Student: A tryptophan sits on a strand of our target, near a loop rich in isoleucine and proline. The protein is Para-Rep C3, the Rep endonuclease domain from Milk vetch dwarf C3 alphasatellite.

The target sequence is: TVQSTCWVFTLNFKGEIPILPFNERVQYACWQHERVGHDHLQGFIQMKAQQSLGQMKAIIPGAHFEKMRALNSDQAKAYAMKEDTRIEGPWEYGKY

The starting design, a 76-residue minibinder, is: SEEEMDRFIERLKRMSREELIRYLEELLRRARHDPRARRVIERVIRILRNSPEKKREAVNQYGHNIYRIFKKLEAQ

Structure prediction before any mutation:
Amino acid sequence: TVQSTCWVFTLNFKGEIPILPFNERVQYACWQHERVGHDHLQGFIQMKAQQSLGQMKAIIPGAHFEKMRALNSDQAKAYAMKEDTRIEGPWEYGKY
Amino acid sequence: SEEEMDRFIERLKRMSREELIRYLEELLRRARHDPRARRVIERVIRILRNSPEKKREAVNQYGHNIYRIFKKLEAQ
């Protein structure tokens, strides 16, 4: 089973911007509202411990996740905060 | 600084829902010429009024933005 501490996520939504229910198991997250054809949240999330894909889906139901290696976290964070497609945000949680 | 931001966000978390709404309403009045800041502040107020159980999550999600708005206004 694939496990990682670092993930990139995309969450499609309609209507109001979702409030993500992060808790103490999350080390850091940043995300923003993007619109490329449709509204979505684009984000990076770093967990305090290794998580499976199923565990990540429990944290952000409905999101698509891609595993990221910890050494690529700076690039993943920058991608989640890219300004050229940003409608609103970025939002942050925790400490990177 | 990150330390200042962390202390600010912790202060928001310790306020009651009613105190936080009053603080944000004052911040909203100070941001009268900043439409982007006003939209953020108004959204958080709306969350606090309509979904009081989501106060902690709303501060977690918007705390950094509120801090940046506060610092921008303080510098004026």
């Amino acid at each position: 089973t694939v496990q990682s501490t670092c993930w990139v996520f995309t969450l499609n939504f309609k209507g109001e911007i979702p409030i993500l229910p992060f808790n103490e198991r999350v080390q850091y997250a940043c995300w923003q509202h993007e619109r490329v054809g449709h509204d979505h949240l684009q984000g990076f999330i770093q967990m305090k411990a290794q998580q499976s894909l199923g565990q990540m889906k429990a944290i952000i139901p409905g999101a698509h996740f891609e595993k990221m290696r910890a050494l690529n976290s700076d690039q993943a964070k920058a991608y989640a905060m890219k300004e050229d497609t940003r409608i609103e945000g970025p939002w942050e949680y925790g400490k990177y | 600084s990150e330390e200042e931001m962390d202390r600010f966000i912790e202060r928001l978390k310790r306020m009651s829902r009613e105190e936080l709404i009053r603080y944000l309403e004052e911040l909203l009045r100070r941001a009268r010429h900043d439409p982007r800041a006003r939209r953020v502040i108004e959204r958080v107020i709306r969350i606090l009024r309509n979904s009081p159980e989501k106060k902690r999550e709303a501060v977690n999600q918007y705390g950094h933005n509120i801090y940046r708005i506060f610092k921008k206004l303080e510098a004026q």

How should I picture the site?

Tutor: That tryptophan is the target's W31, and the loop runs from E16 to F22. Another stretch of the target, I87 to K95, includes a strand carrying W91, E92 and Y93. All structures here, and the effect of every mutation, come from computation rather than measurement.

Student: The first trial gives the binder V40S in helix 3 and F70Y in helix 4. What happens?

Tutor: The pair is predicted to strengthen binding greatly, and it becomes the best design so far. The starting design cannot be placed reliably on the target, whereas this one can. Both mutations add a hydroxyl group, but S40 only grazes target E88 and Y70 has no consistent partner, so the contacts don't explain the gain.

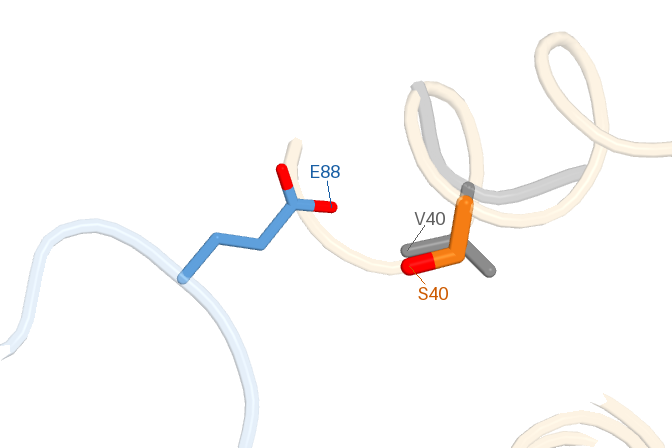
Binder mutation V40S beside target E88, with the old side chain gray, the new one orange and target residues blue. Throughout, dashed lines are the polar contacts of just the one model drawn; the text follows the consensus of the predictions, so the two can differ.

Student: What about adding H64V, in helix 4?

Tutor: Predicted binding strengthens, and the mutation is kept. The histidine hydrogen-bonds to the backbone of target E92 and rests against E92 and Y93, while valine only touches E92. Elsewhere, binder N60 gains a hydrogen bond to the backbone of target F22, and binder R39 and Q61 meet target E88 and L20, respectively. Perhaps the smaller side chain lets the helices settle differently.

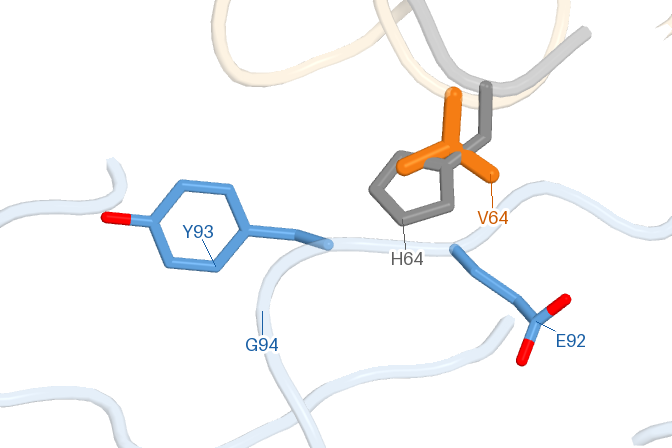
Binder mutation H64V with target E92, Y93 and G94.

Student: And K54M, in a binder loop, with Q61F in helix 4?

Tutor: They are predicted to weaken binding greatly, so both are dropped. Methionine touches target I19, as lysine does. Phenylalanine spreads across target I17, I19, L20, F22 and W31, but gives up glutamine's hydrogen bonds to the backbone of P18 and L20. Binder R39 also loses its salt bridge to target E88. The ring may be too bulky, though either mutation could be responsible.

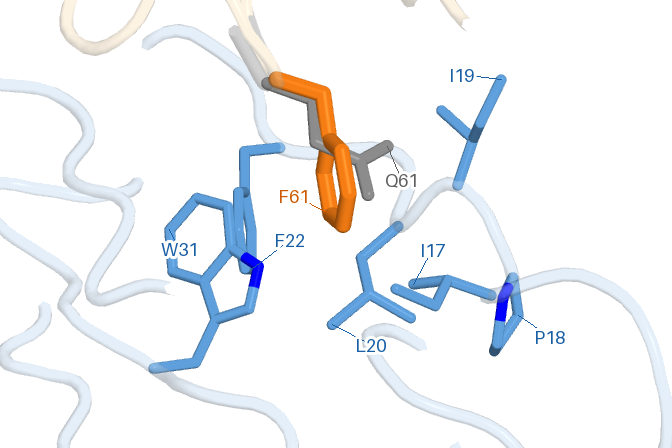
Binder mutation Q61F among target I17, P18, I19, L20, F22 and W31.

Student: What do E2D, in helix 1, and V64Q do?

Tutor: They are predicted to strengthen binding, and both join the best design so far. The shorter acid at position 2 still lies against target K95. Glutamine keeps the contact with target E92 and adds a hydrogen bond to the backbone of G94, which valine's side chain cannot make. That is a plausible cause, although the two mutations are not separated.

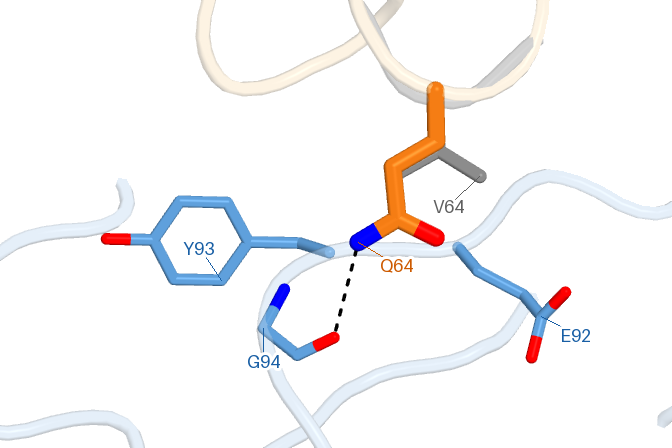
Binder mutation V64Q with target E92, Y93 and G94.

Student: How about D6E in helix 1 with N65D in helix 4?

Tutor: Predicted binding is about the same, and neither is adopted. The salt bridge from binder D6 to target K95 fades to a faint touch, while D65 stays against target W91 and adds a hydrogen bond to it. These effects may cancel, or both may be small.

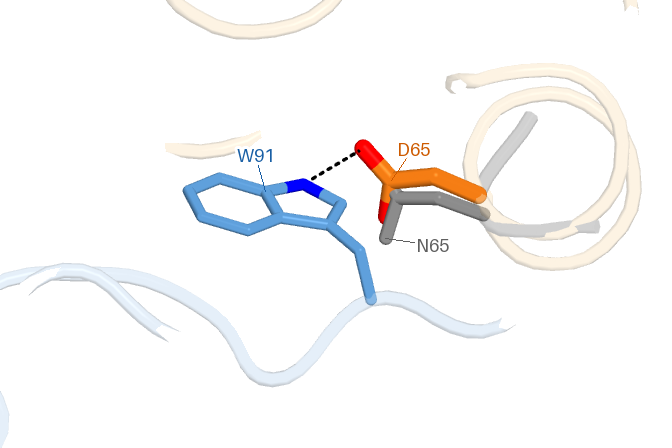
Binder mutation N65D beside target W91.

Student: What does K54F do alone?

Tutor: It is predicted to weaken binding sharply, so lysine stays. Lysine lies against target I19, which the phenylalanine hardly reaches. Binder R43 picks up target E16 and I17, while binder R39 stops resting on target E88. A flexible chain may suit this loop better than a rigid ring, even beside a hydrophobic partner.

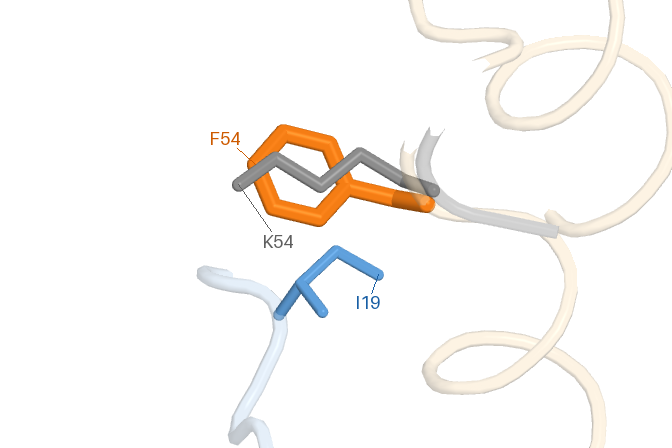
Binder mutation K54F beside target I19.

Student: And Q61M?

Tutor: This one is predicted to strengthen binding slightly, and it is carried forward. Methionine loses the hydrogen bonds to the backbone of target P18 and L20, but keeps contact with I19, L20 and W31 and adds F22. A pliable, nonpolar chain probably fits this greasy patch well enough to repay the lost bonds.

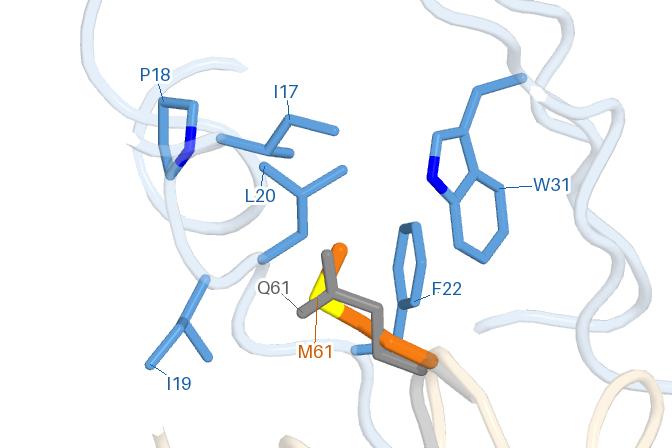
Binder mutation Q61M among target I17, P18, I19, L20, F22 and W31.

Student: What comes of D6Y with Q64H?

Tutor: There is little change in predicted binding, so the best design so far stands. Tyrosine trades the salt bridge with target K95 for contact with G94 and K95, plus a hydrogen bond to the G94 backbone. Histidine retains glutamine's contacts and adds target Y93. Losses elsewhere, including that of binder M61 with target F22, may offset these additions.

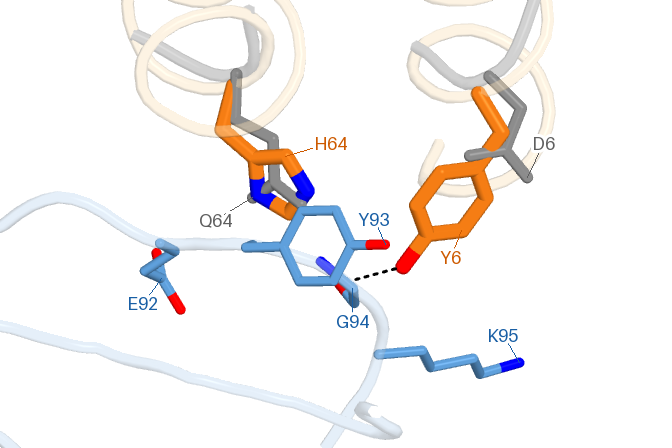
Binder mutations Q64H and D6Y with target E92, Y93, G94 and K95.

Student: Suppose helix 4 takes E57W and N60Y.

Tutor: Binding is predicted to weaken greatly, and both are discarded. Tryptophan keeps glutamate's contacts with target I19 and P21 and hydrogen-bonds to the F22 backbone. Tyrosine stays against target Y93 but loses asparagine's own bond to that backbone, and binder M61 parts from target F22. Two large rings may crowd this edge of the interface.

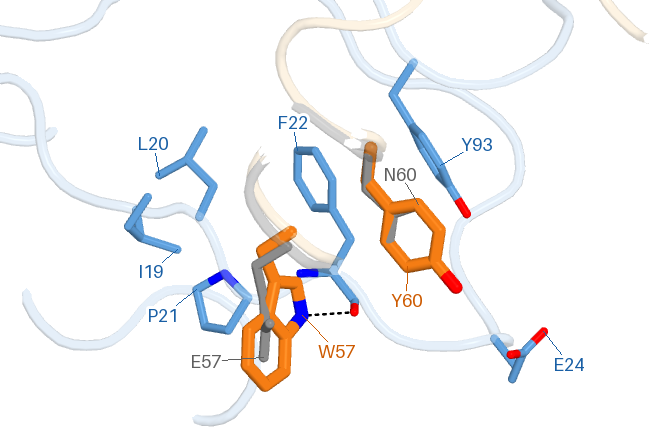
Binder mutations E57W and N60Y with target I19, P21, F22 and Y93.

Student: What about reverting position 40 with S40V, together with N60E?

Tutor: That is predicted to weaken binding, so neither is kept. Valine only brushes target E88 and W91. Glutamate still meets target Y93, but the hydrogen bond to the F22 backbone disappears. Unlike asparagine, a charged glutamate cannot donate a hydrogen bond, which could explain the loss, though S40V may contribute.

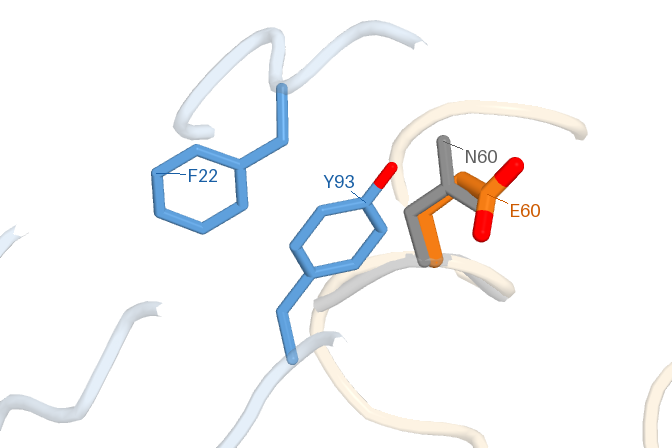
Binder mutation N60E with target F22 and Y93.

Student: How does D2S fare?

Tutor: Predicted binding holds about level, and D2 remains. In the best design so far, the aspartate only skims target K95, whereas serine hydrogen-bonds to it. A bond so near the binder's end, probably competing with water, may be worth little.

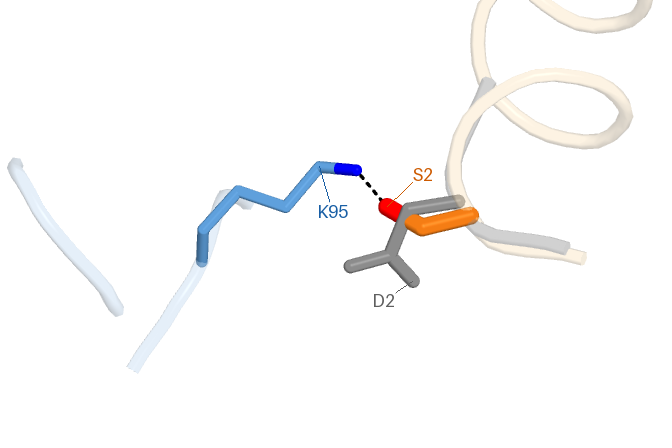
Binder mutation D2S beside target K95.

Student: And E57V?

Tutor: The prediction is for weaker binding, so glutamate stays. It lies along target I19 and P21, while the shorter valine scarcely reaches that loop. Binder I47 and K54 also lose target I19, and binder R39 loses its salt bridge to target E88. Glutamate's length may help seat the binder, and valine, branched close to the backbone, is generally less comfortable in a helix.

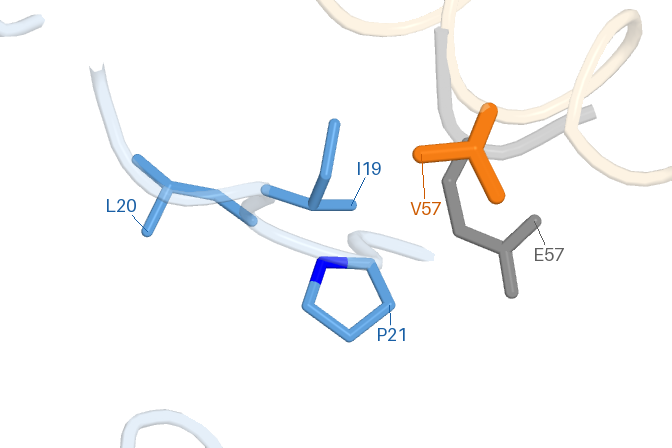
Binder mutation E57V with target I19, L20 and P21.

Student: What happens with Y62F, in helix 4?

Tutor: It leaves predicted binding essentially unchanged and is not taken up. Either ring rests against target W91, which suggests that the hydroxyl contributes little.

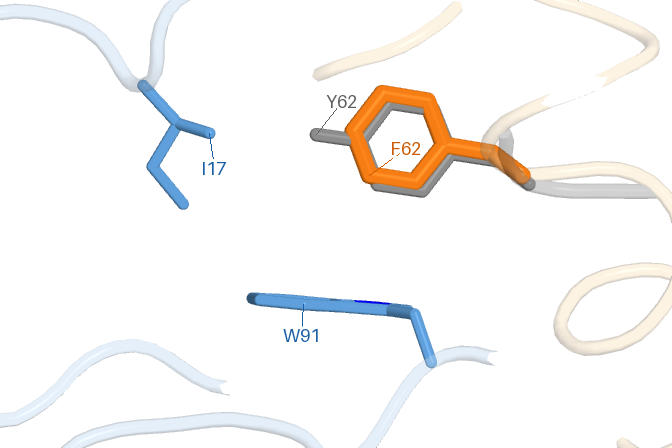
Binder mutation Y62F with target I17 and W91.

Student: What if E57I is combined with N60E?

Tutor: A large weakening of binding is predicted, and both are set aside. Isoleucine loses target P21 and barely reaches I19, while E60 again lacks the bond to the target's F22 backbone. Salt bridges from binder R39 and R46 to target E88 and E16 also go. This echoes earlier trials at both positions, but the blame cannot be divided.

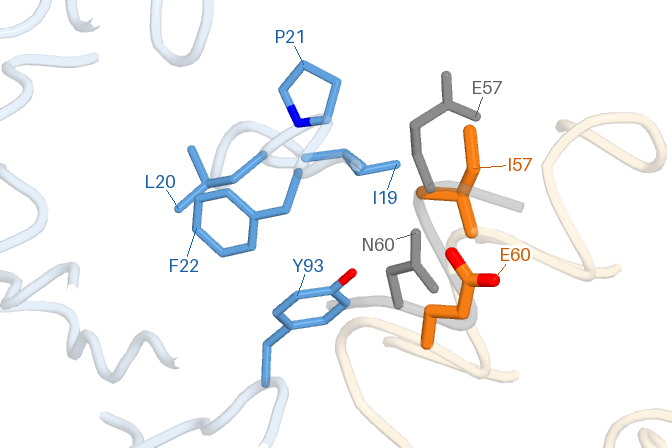
Binder mutations N60E and E57I with target I19, L20, P21, F22 and Y93.

Student: And D2Q with M61W?

Tutor: They are predicted to weaken binding severely, and neither survives. The binder no longer has a reliable placement, so there are no new contacts to interpret. D2 hardly touches target K95, whereas M61 nestles among target I19, L20, F22 and W31. An oversized tryptophan is therefore the likelier cause, though this trial does not isolate it.

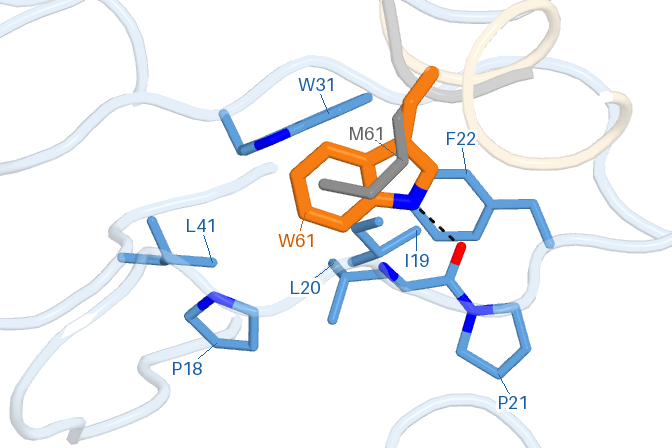
Binder mutation M61W with target I19, L20, F22, W31 and L41.

Student: How about I47M, in helix 3, with M61I?

Tutor: Predicted binding weakens greatly, leaving the best design so far as it is. Position 47 touches target I19 either way. Isoleucine at 61 keeps target W31 and meets Y93, but loses I19, L20 and F22, and binder K54 and E57 also let go of target I19. The branched chain may lack methionine's reach, although I47M could share the responsibility.

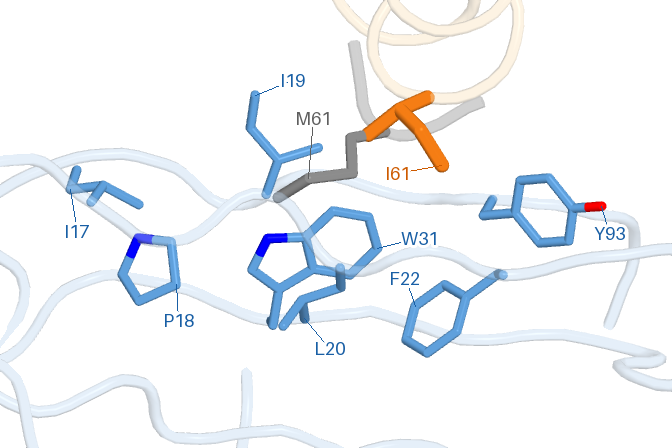
Binder mutation M61I with target I19, L20, F22, W31 and Y93.

Student: What do M61T and R68Y, both in helix 4, do?

Tutor: Together they are predicted to weaken binding by a wide margin, and they are dropped. Threonine still touches target I19, F22 and W31 and hydrogen-bonds to the L20 backbone. Tyrosine forfeits arginine's salt bridge to target E92, only grazing E92 and K95. Binder D6 and R39 lose their salt bridges too. Lost charge pairing, a smaller side chain at 61, or both could account for it.

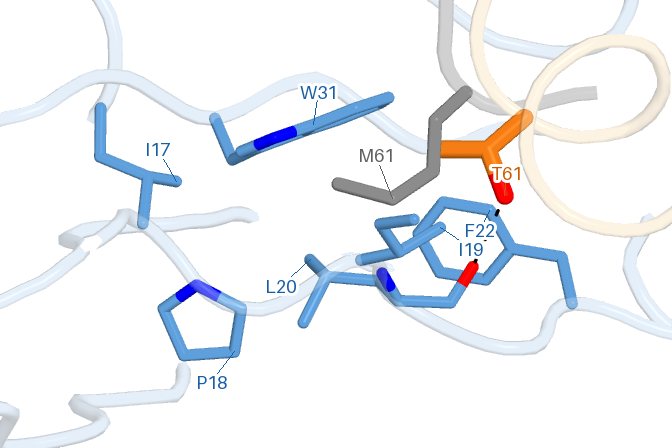
Binder mutation M61T with target I19, L20, F22 and W31.

Student: And N65V?

Tutor: Binding is predicted to stay much the same, so asparagine is retained. Valine also leans on target W91. Binder R56 gains a hydrogen bond to the backbone of target F22, while binder M61 loses touch with that residue. Position 65 appears tolerant of modest side chains.

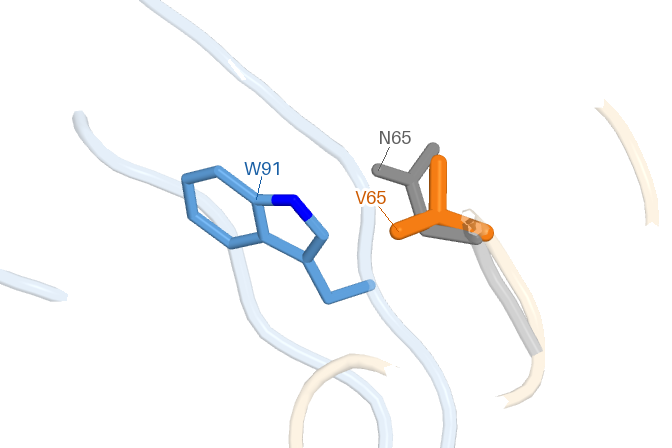
Binder mutation N65V beside target W91.

Student: Which design is best overall?

Tutor: The one carrying E2D, V40S, Q61M, H64Q and F70Y relative to the start. It is predicted to bind far more strongly, and its interface is modelled with confidence.

Its sequence is: SDEEMDRFIERLKRMSREELIRYLEELLRRARHDPRARRSIERVIRILRNSPEKKREAVNMYGQNIYRIYKKLEAQ

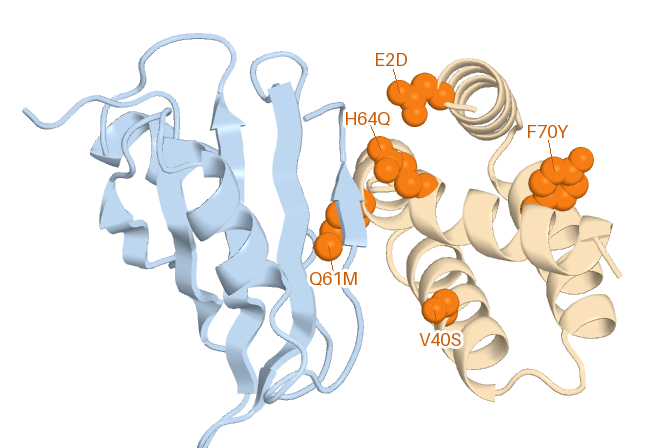
The whole final complex, with the target pale blue, the binder pale orange and side chains that differ from the start as orange spheres.

Student: So what does this target want from a binder?

Tutor: The predictions favor an interface carried by helix 4. At position 61, they prefer a flexible, unbranched side chain against target I19, L20, F22 and W31, with methionine slightly ahead of glutamine. Binder I47 and the long chains of K54 and E57 cover target I19. The amides of binder N60 and Q64 bond to the target backbone at F22 and G94, while a ring at 62 and a modest side chain at 65 meet target W91.

Around these, complementary charges pair binder R39 and R43 with target E88, binder R46 with target E16, and binder R68 with target E92. Binder D6 pairs with target K95, though positions 2 and 6 seem forgiving. Binder S40 and Y70 are favored as a pair, for reasons the contacts leave unclear.

The predictions disfavor phenylalanine at 54 and valine at 57. Less certainly, because the evidence comes from paired mutations, they also disfavor rings or branched chains at 61, tryptophan or isoleucine at 57, and replacing N60 or R68.